Interviewer: The target is muconolactone delta-isomerase from Kribbella sp. VKM Ac-2566, and the site is a mostly helical surface. The binder is a nanobody, numbered sequentially along its chain.

Target: MKFLAVVSPRAGVGLAELAPLRRAEADYVWSHYVTGVVREFYHRTDKLGAVLILEIDDAQTGHRVLDGLPMLQAGLLTYELLSLAPFTLIADLFGDDAEAEA

Starting nanobody: DVQLVESGGGLVQAGGSLGLSCAASGTIPRIYTMGWYRQAPGKQREMVATSTSGVFARYADSAKGRFTISRDNAKNTVYLQMNSLKPEDTAVYYCNYFAVIPGGRALDYWGQGTQVTVSS

Backbone model:
């Protein structure tokens, strides 16, 4: 299943507080990217923060993965975890009517 | 699979100290979280301390300043040093190992538990 993680610094935390953990955070994210647990990772351009796309079995697993992030372990970040499903409206483009018109 | 072997625990007087250890064996990924949880009678199991890959540690508020988690990554072993023990620290302490494998499945293994009893 896919999940969206929106990761933000806690109040009063900026780049200076995050900098010492930067390599450890990158290693954690990359190690999970290599295994396909993290499918995509981005920094936000509108404010300090990150977005991760997770491929995991359930939300509980997602919370455990995110809680393992070094910056979260250090109490510097918070996150929101959103469950995703396929955009099923796309299926309306395909079906017996579409096949018959072709 | 991962197997966990816990050791330590026992009876200690208030103000005393106690060390726990837990060794993980089997197929161990490079990134995993190990730690300690505890459960007192009639209470829910709660996190005490966790460490991802030995660099950083997370502590429950009740453990900060008194407990120290450490890891020997070469032996896949986690340690909990408990100092200034209080009667409210009395619980069964469980080692936990957590990782996620390719495909998104959790590997979430628990030790058998070890009793820690702190007498007044």
């Amino acid at each position: 299943m896919k999940f969206l993680a929106v990761v933000s610094p806690r109040a009063g935390v900026g780049l200076a507080e995050l900098a010492p953990l930067r390599r450890a955070e990158a290693d954690y994210v990359w190690s999970h990217y290599v295994t396909g647990v993290v499918r995509e990772f981005y920094h936000r351009t509108d404010k300090l923060g990150a977005v991760l796309i997770l491929e995991i079995d359930d939300a509980q697993t997602g919370h455990r993965v995110l809680d393992g992030l070094p910056m979260l372990q250090a109490g510097l970040l918070t996150y929101e975890l959103l469950s995703l499903a396929p955009f099923t409206l796309i299926a309306d483009l395909f079906g017996d009517d579409a096949e018959a018109e072709a | 699979d991962v197997q966990l072997v816990e050791s330590g625990g026992g009876l200690v007087q208030a103000g005393g100290s106690l060390g726990l250890s837990c060794a993980a064996s089997g197929t161990i990924p490079r990134i995993y979280t190990m730690g300690w949880y505890r459960q007192a009678p009639g209470k829910q199991r709660e996190m005490v301390a966790t460490s991802t890959s030995g660099v950083f540690a997370r502590y429950a508020d009740s453990a900060k300043g008194r407990f120290t988690i450490s890891r020997d990554n070469a032996k896949n072993t986690v340690y909990l040093q408990m100092n200034s023990l209080k009667p409210e620290d009395t619980a069964v302490y469980y080692c936990n190992y957590f990782a996620v494998i390719p495909g998104g499945r959790a590997l979430d293994y628990w030790g058998q538990g070890t009793q820690v009893t702190v007498s007044s």

How do they meet?

Designer: The binder's CDR1 loop faces target Asp27 and Tyr28, CDR2 lies by target Asp67 and Gln73, and CDR3 covers target Thr61, Arg64 and Val65. All structures and binding effects here are computed, with no experimental test.

Interviewer: Binder Arg30 forms a salt bridge with target Asp27 and a hydrogen bond to Ser31. What does R30T do?

Designer: The mutant is predicted to bind worse. No reliable pose emerges, but short, neutral threonine presumably cannot replace the charge pair.

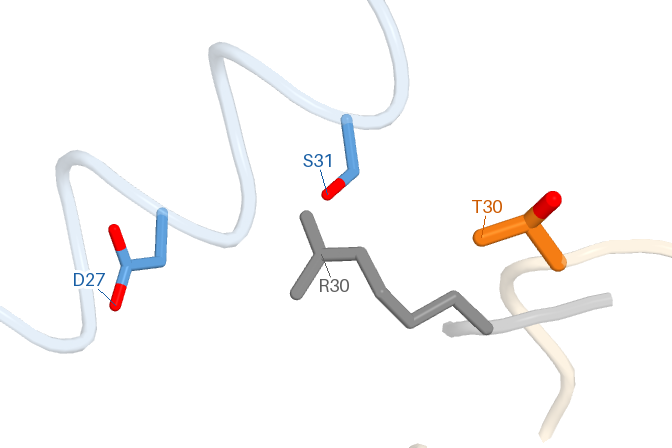
R30T near target Asp27 and Ser31, with the old side chain gray, the new one orange and target residues blue. Each close-up shows one of several predicted models, with close polar atoms joined by dashes; the text goes by what most predictions agree on, which may be fewer bonds.

Interviewer: What about R30Y, I101L and G104K together? Binder Ile101 grazes target Val37, and binder Gly104 shares a backbone hydrogen bond with target Asp57.

Designer: The predicted effect is strongly negative. Losing Arg30 may contribute, but without a trustworthy pose the cause is uncertain. The starting design stays.

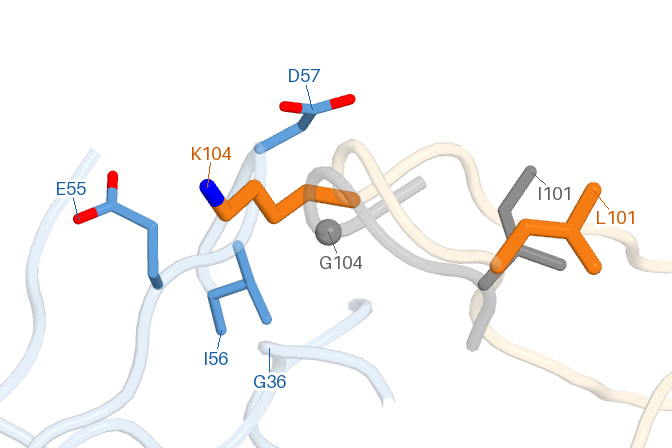
G104K and I101L with target Gly36, Glu55, Ile56 and Asp57.

Interviewer: Binder Ala57 only brushes target Gln73. How does A57G fare?

Designer: It is favored by the calculation and becomes the best design so far. Glycine makes equally little contact, while neighboring binder Phe56 trades target Pro70 for Ala74. Extra backbone freedom may let the loop settle.

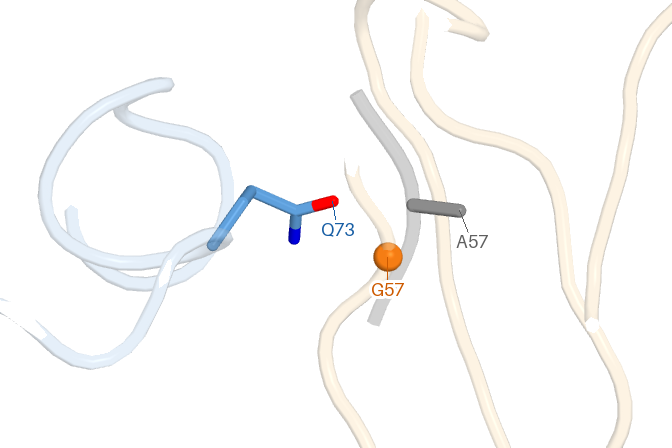
A57G beside target Gln73.

Interviewer: And G57L, replacing that glycine near target Gln73?

Designer: It is predicted to bind far worse, with no dependable pose, so glycine stays. The position probably needs smallness or flexibility.

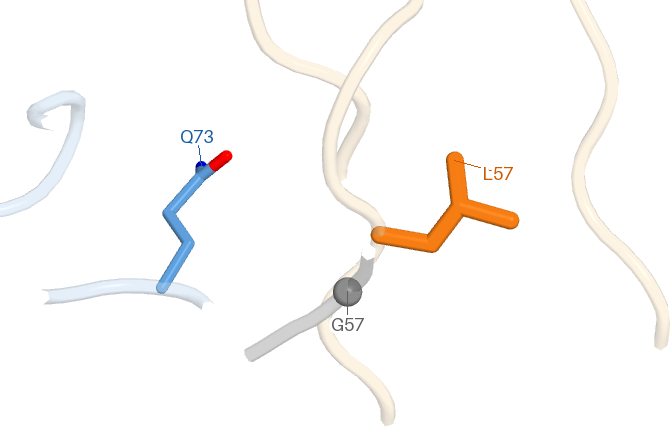
G57L beside target Gln73.

Interviewer: Binder Phe98 rests against target Arg64 and Val65. What happens with F98W?

Designer: The calculation disfavors it. Tryptophan also reaches target Thr61, but binder Thr50 and Thr52 lose their hydrogen bonds to the target. The larger ring may shift CDR2 out of place.

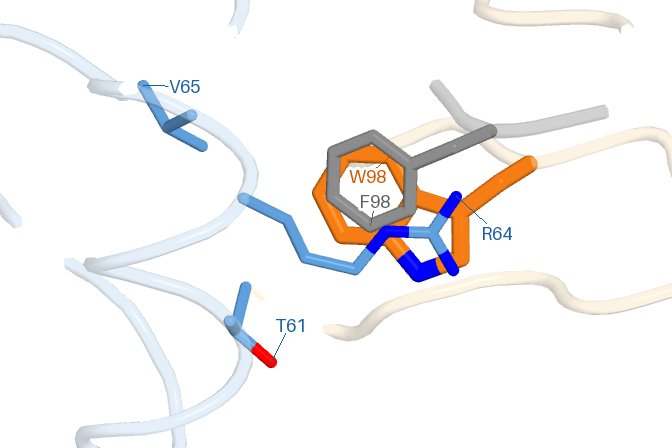
F98W with target Thr61, Arg64 and Val65.

Interviewer: What does I101L do alone, at the fringe of target Val37?

Designer: The predicted effect is neutral, and isoleucine stays. Leucine makes the same marginal contact, suggesting that it is not the main problem in the earlier triple mutant.

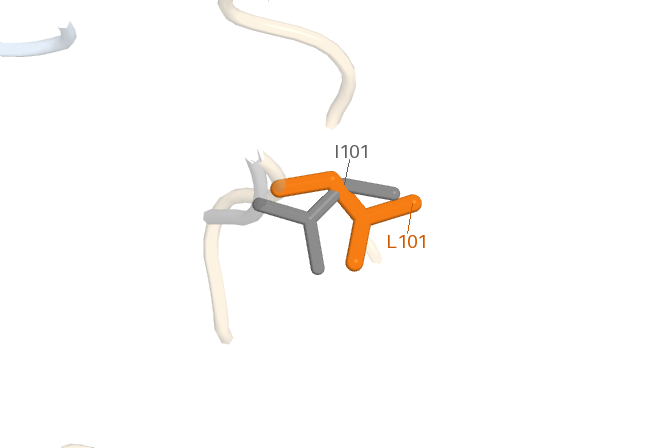
I101L, with no target residue close enough to draw.

Interviewer: Take S51M with G104Y. Binder Ser51 skims target Gln73, and Gly104 has its backbone bond to target Asp57.

Designer: That pair is predicted to bind worse. Binder Met51 stays peripheral, while Tyr104 bonds to the backbone of target Thr35 and meets Val37 and Glu55. Binder Val100 leaves target Thr61 and Val65 for His32, so CDR3 may be displaced, though neither replacement is isolated.

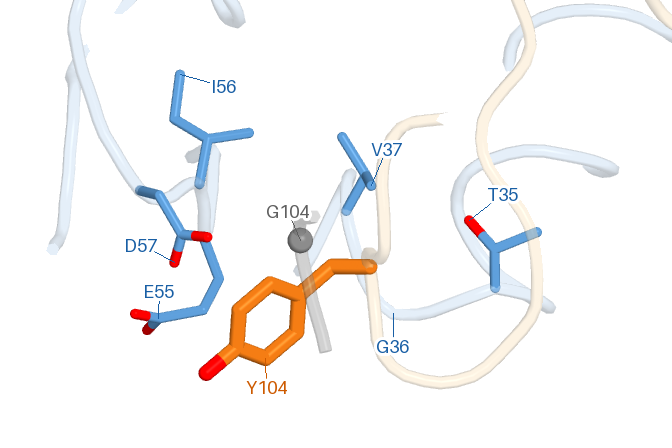
G104Y with target Thr35, Gly36, Val37, Glu55, Ile56 and Asp57.

Interviewer: How about F98D, at the ring lying on target Arg64 and Val65?

Designer: It is heavily disfavored by the calculation, and its placement is uncertain. Aspartate could in principle pair with arginine, but hydrophobic packing seems to matter more here.

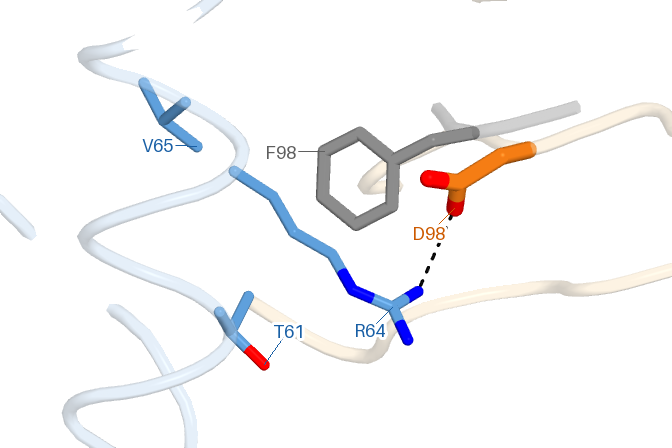
F98D with target Thr61, Arg64 and Val65.

Interviewer: Consider F56I, R58K and V100S. Binder Phe56 touches target Leu21 and Ala74. Binder Arg58 forms a salt bridge with target Asp67 and touches Gln73, and binder Val100 sits against target Val37, Thr61 and Val65.

Designer: Predicted binding is essentially unchanged, so the set is not kept. Binder Ile56 keeps its partners and adds target Gln73, Lys58 lacks the salt bridge, and Ser100 hydrogen-bonds to target His32. Gains and losses may cancel.

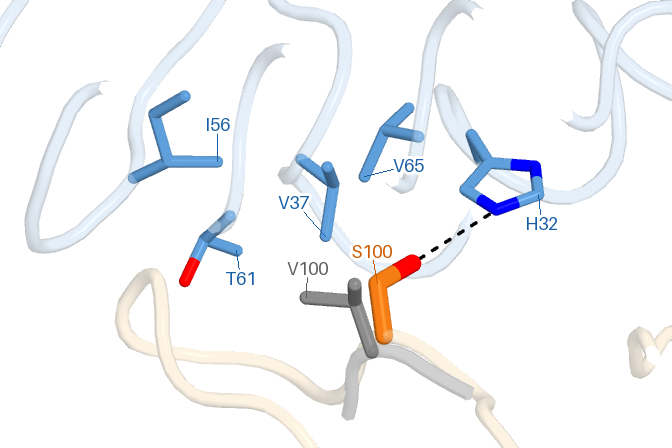
V100S with target His32, Val37, Ile56, Thr61 and Val65.

Interviewer: Suppose R58K and V100S come with N96D instead. Binder Asn96 hydrogen-bonds to target Arg64.

Designer: The predicted effect is positive, and all three carry forward. Binder Asp96 forms a salt bridge with target Arg64, Ser100 bonds to target His32 and Thr35, and Lys58 lies against target Asp67 and Leu72. Binder Gly103 adds a backbone bond to target Thr35. The new charge pair plausibly helps, but Phe56 is also retained this time, so credit cannot be assigned.

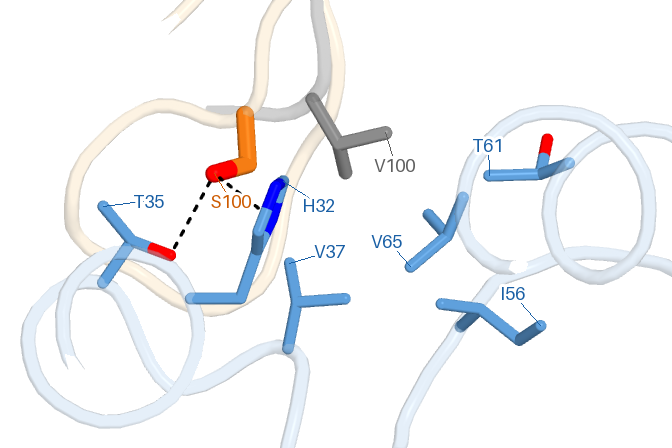
V100S with target His32, Thr35, Val37, Ile56, Thr61 and Val65.

Interviewer: What of I31M with T50I? Binder Ile31 contacts target Tyr28 and Ser31, and binder Thr50 has a backbone hydrogen bond to target Gln73.

Designer: This mutant is predicted to bind better and becomes the best design so far. Met31 additionally reaches target Asp27, and Ile50 leans on target Asp67, which gains a salt bridge with binder Lys58. Binder Thr52 adds a hydrogen bond to target Gln73. Together the replacements may seat both loops more snugly.

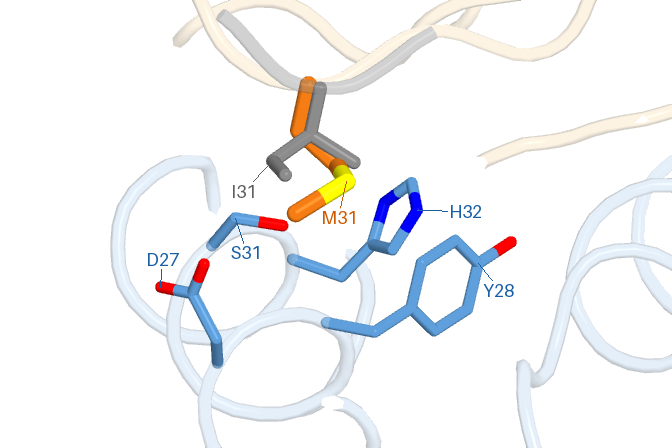
I31M with target Asp27, Tyr28, Ser31 and His32.

Interviewer: Binder Lys58 now pairs with target Asp67 and touches Leu72. What does K58N give?

Designer: A negative predicted effect. Asparagine keeps only target Leu72, so the lost salt bridge is the likely cost.

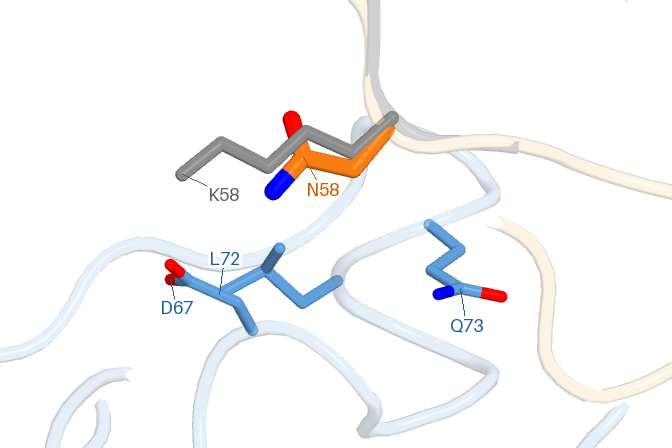
K58N with target Asp67, Leu72 and Gln73.

Interviewer: And T33G, T52P and A106L? Binder Thr52 touches target Tyr28 and hydrogen-bonds to Gly68 and Gln73. Binder Thr33 grazes those same residues, and Ala106 just reaches target Thr61.

Designer: The calculation strongly disfavors the combination and gives no reliable pose. Proline lacks both the hydroxyl and the backbone NH, so it could disrupt those bonds, although the other replacements may contribute.

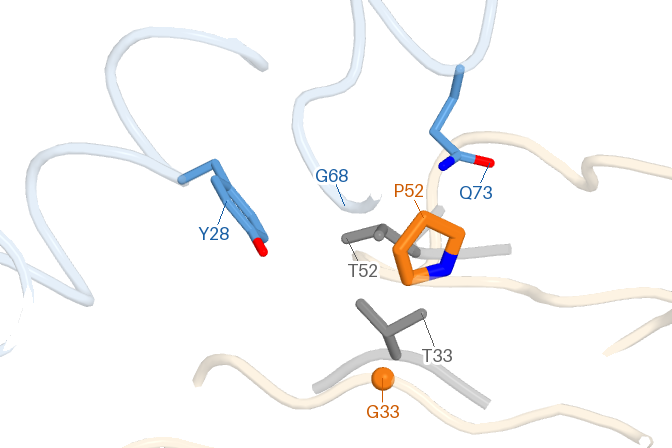
T52P and T33G with target Tyr28, Gly68 and Gln73.

Interviewer: What about A106V alone, at that faint contact with target Thr61?

Designer: It is predicted to bind better and is kept. Valine sits against Thr61, probably filling a small gap, and binder Arg30 regains a hydrogen bond to target Ser31 that was lost along the way.

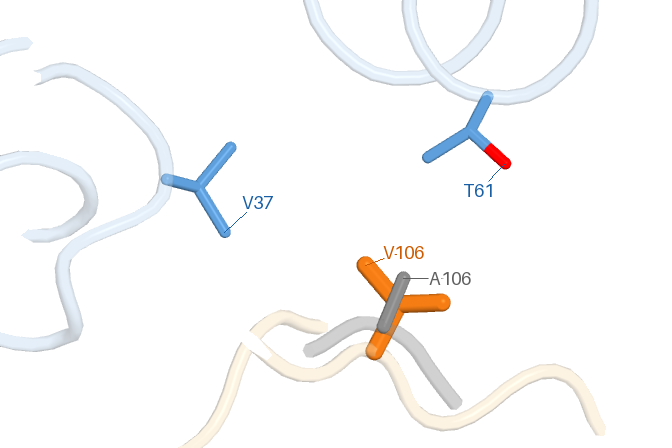
A106V with target Val37 and Thr61.

Interviewer: How do S51A and G104L fare? Binder Ser51 still skims target Gln73, while Gly104 now bonds to the backbone of target Thr35.

Designer: Their predicted effect is negative. Ala51 remains peripheral, and Leu104 keeps the bond while adding contact with target Gly36 and Glu55. The contacts do not explain the result.

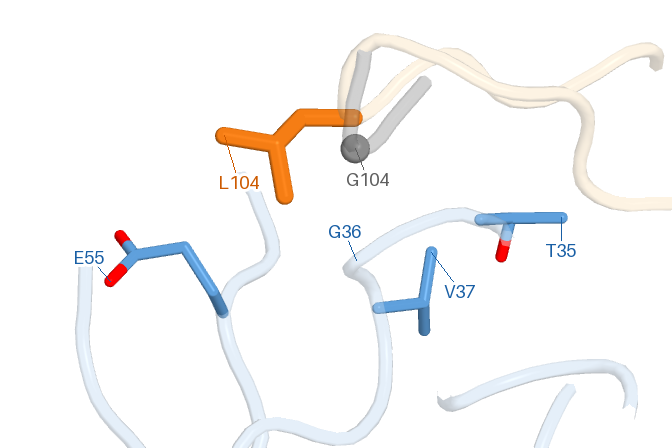
G104L with target Thr35, Gly36, Val37 and Glu55.

Interviewer: With Val106 in place, binder Lys58 still engages target Asp67 and Leu72. What does K58N do here?

Designer: Again the mutant is predicted to bind worse. Asparagine has no consistent target partner, supporting the idea that a long, positive side chain suits this spot.

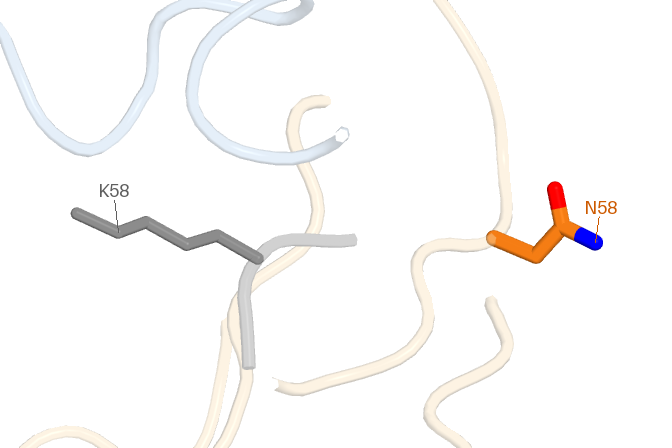
K58N, with the old binder laid onto the new pose and no target residue close enough to draw.

Interviewer: What about T52M, where threonine meets target Tyr28 and bonds to Gly68 and Gln73?

Designer: It is disfavored by the calculation. Methionine contacts target Tyr28, Gly68 and Pro70, but of the hydrogen bonds only its backbone one to Gln73 survives. Binder Arg30 also loses its bond to target Ser31. Added packing apparently cannot repay the missing hydroxyl.

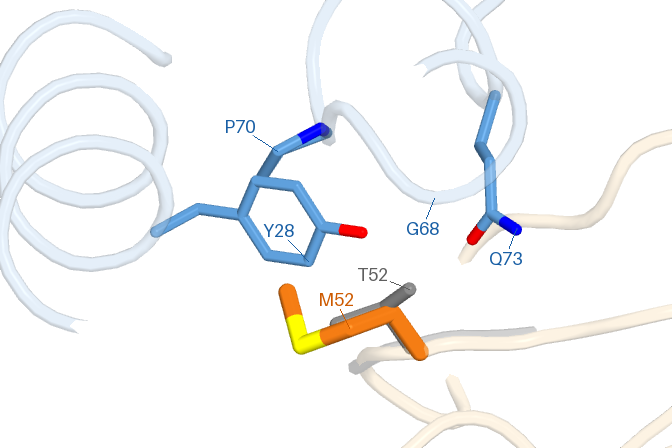
T52M with target Tyr28, Gly68, Pro70 and Gln73.

Interviewer: Binder Pro102 lightly brushes target Thr35. What does P102A do?

Designer: Predicted binding stays about level, and proline remains. Alanine makes similarly little contact, so this side chain probably matters little.

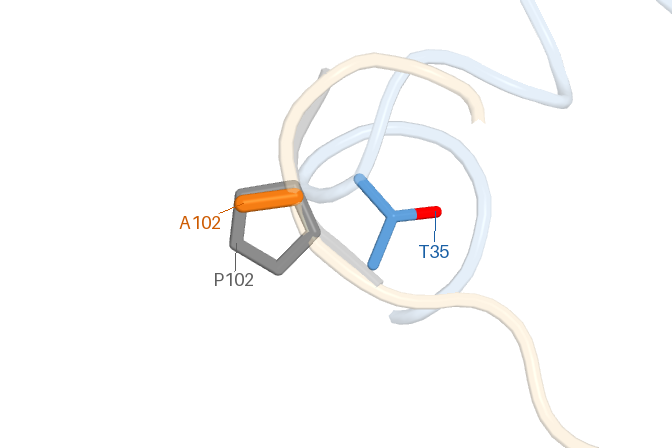
P102A beside target Thr35.

Interviewer: Which design comes out best overall?

Designer: The one carrying I31M, T50I, A57G, R58K, N96D, V100S and A106V. It is predicted to bind far better than the start, with a confidently modeled interface.

Final nanobody: DVQLVESGGGLVQAGGSLGLSCAASGTIPRMYTMGWYRQAPGKQREMVAISTSGVFGKYADSAKGRFTISRDNAKNTVYLQMNSLKPEDTAVYYCDYFASIPGGRVLDYWGQGTQVTVSS

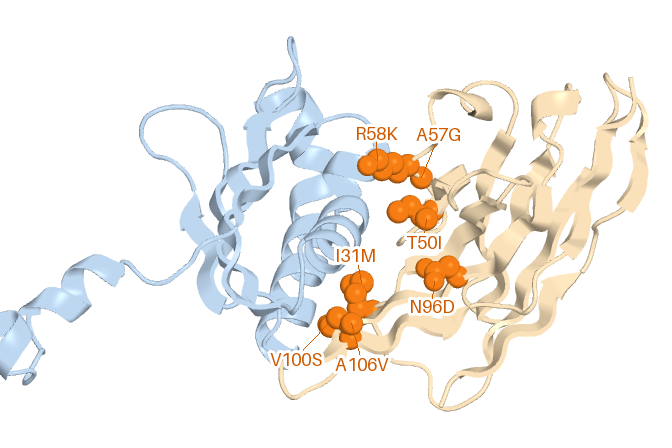
The final complex, with the target pale blue, the binder pale orange and side chains that differ from the start as orange spheres.

Interviewer: So what does this target want from a binder?

Designer: The predictions favor matched charges: binder Arg30 against target Asp27, Lys58 against target Asp67, and Asp96 and Asp108 around target Arg64. Small hydroxyl side chains supply hydrogen bonds, from binder Thr52 to target Gly68 and Gln73, and from binder Ser100 to target His32 and Thr35.

They also favor hydrophobic groups of fitting size, with Phe98 on target Arg64 and Val65, and Val106 on target Thr61. Binder Met31, Ile50 and Phe56 add further packing. The replacements at binder positions 31, 50, 58, 96 and 100 are favored only as parts of combinations.

The calculations support keeping glycine at binder position 57 and, less certainly, at 104, where larger residues appear only alongside other replacements. They argue against removing the positive charges at 30 and 58, giving up the hydroxyl at 52, or putting a larger ring or an acid at 98. Extra contacts alone do not ensure better predicted binding.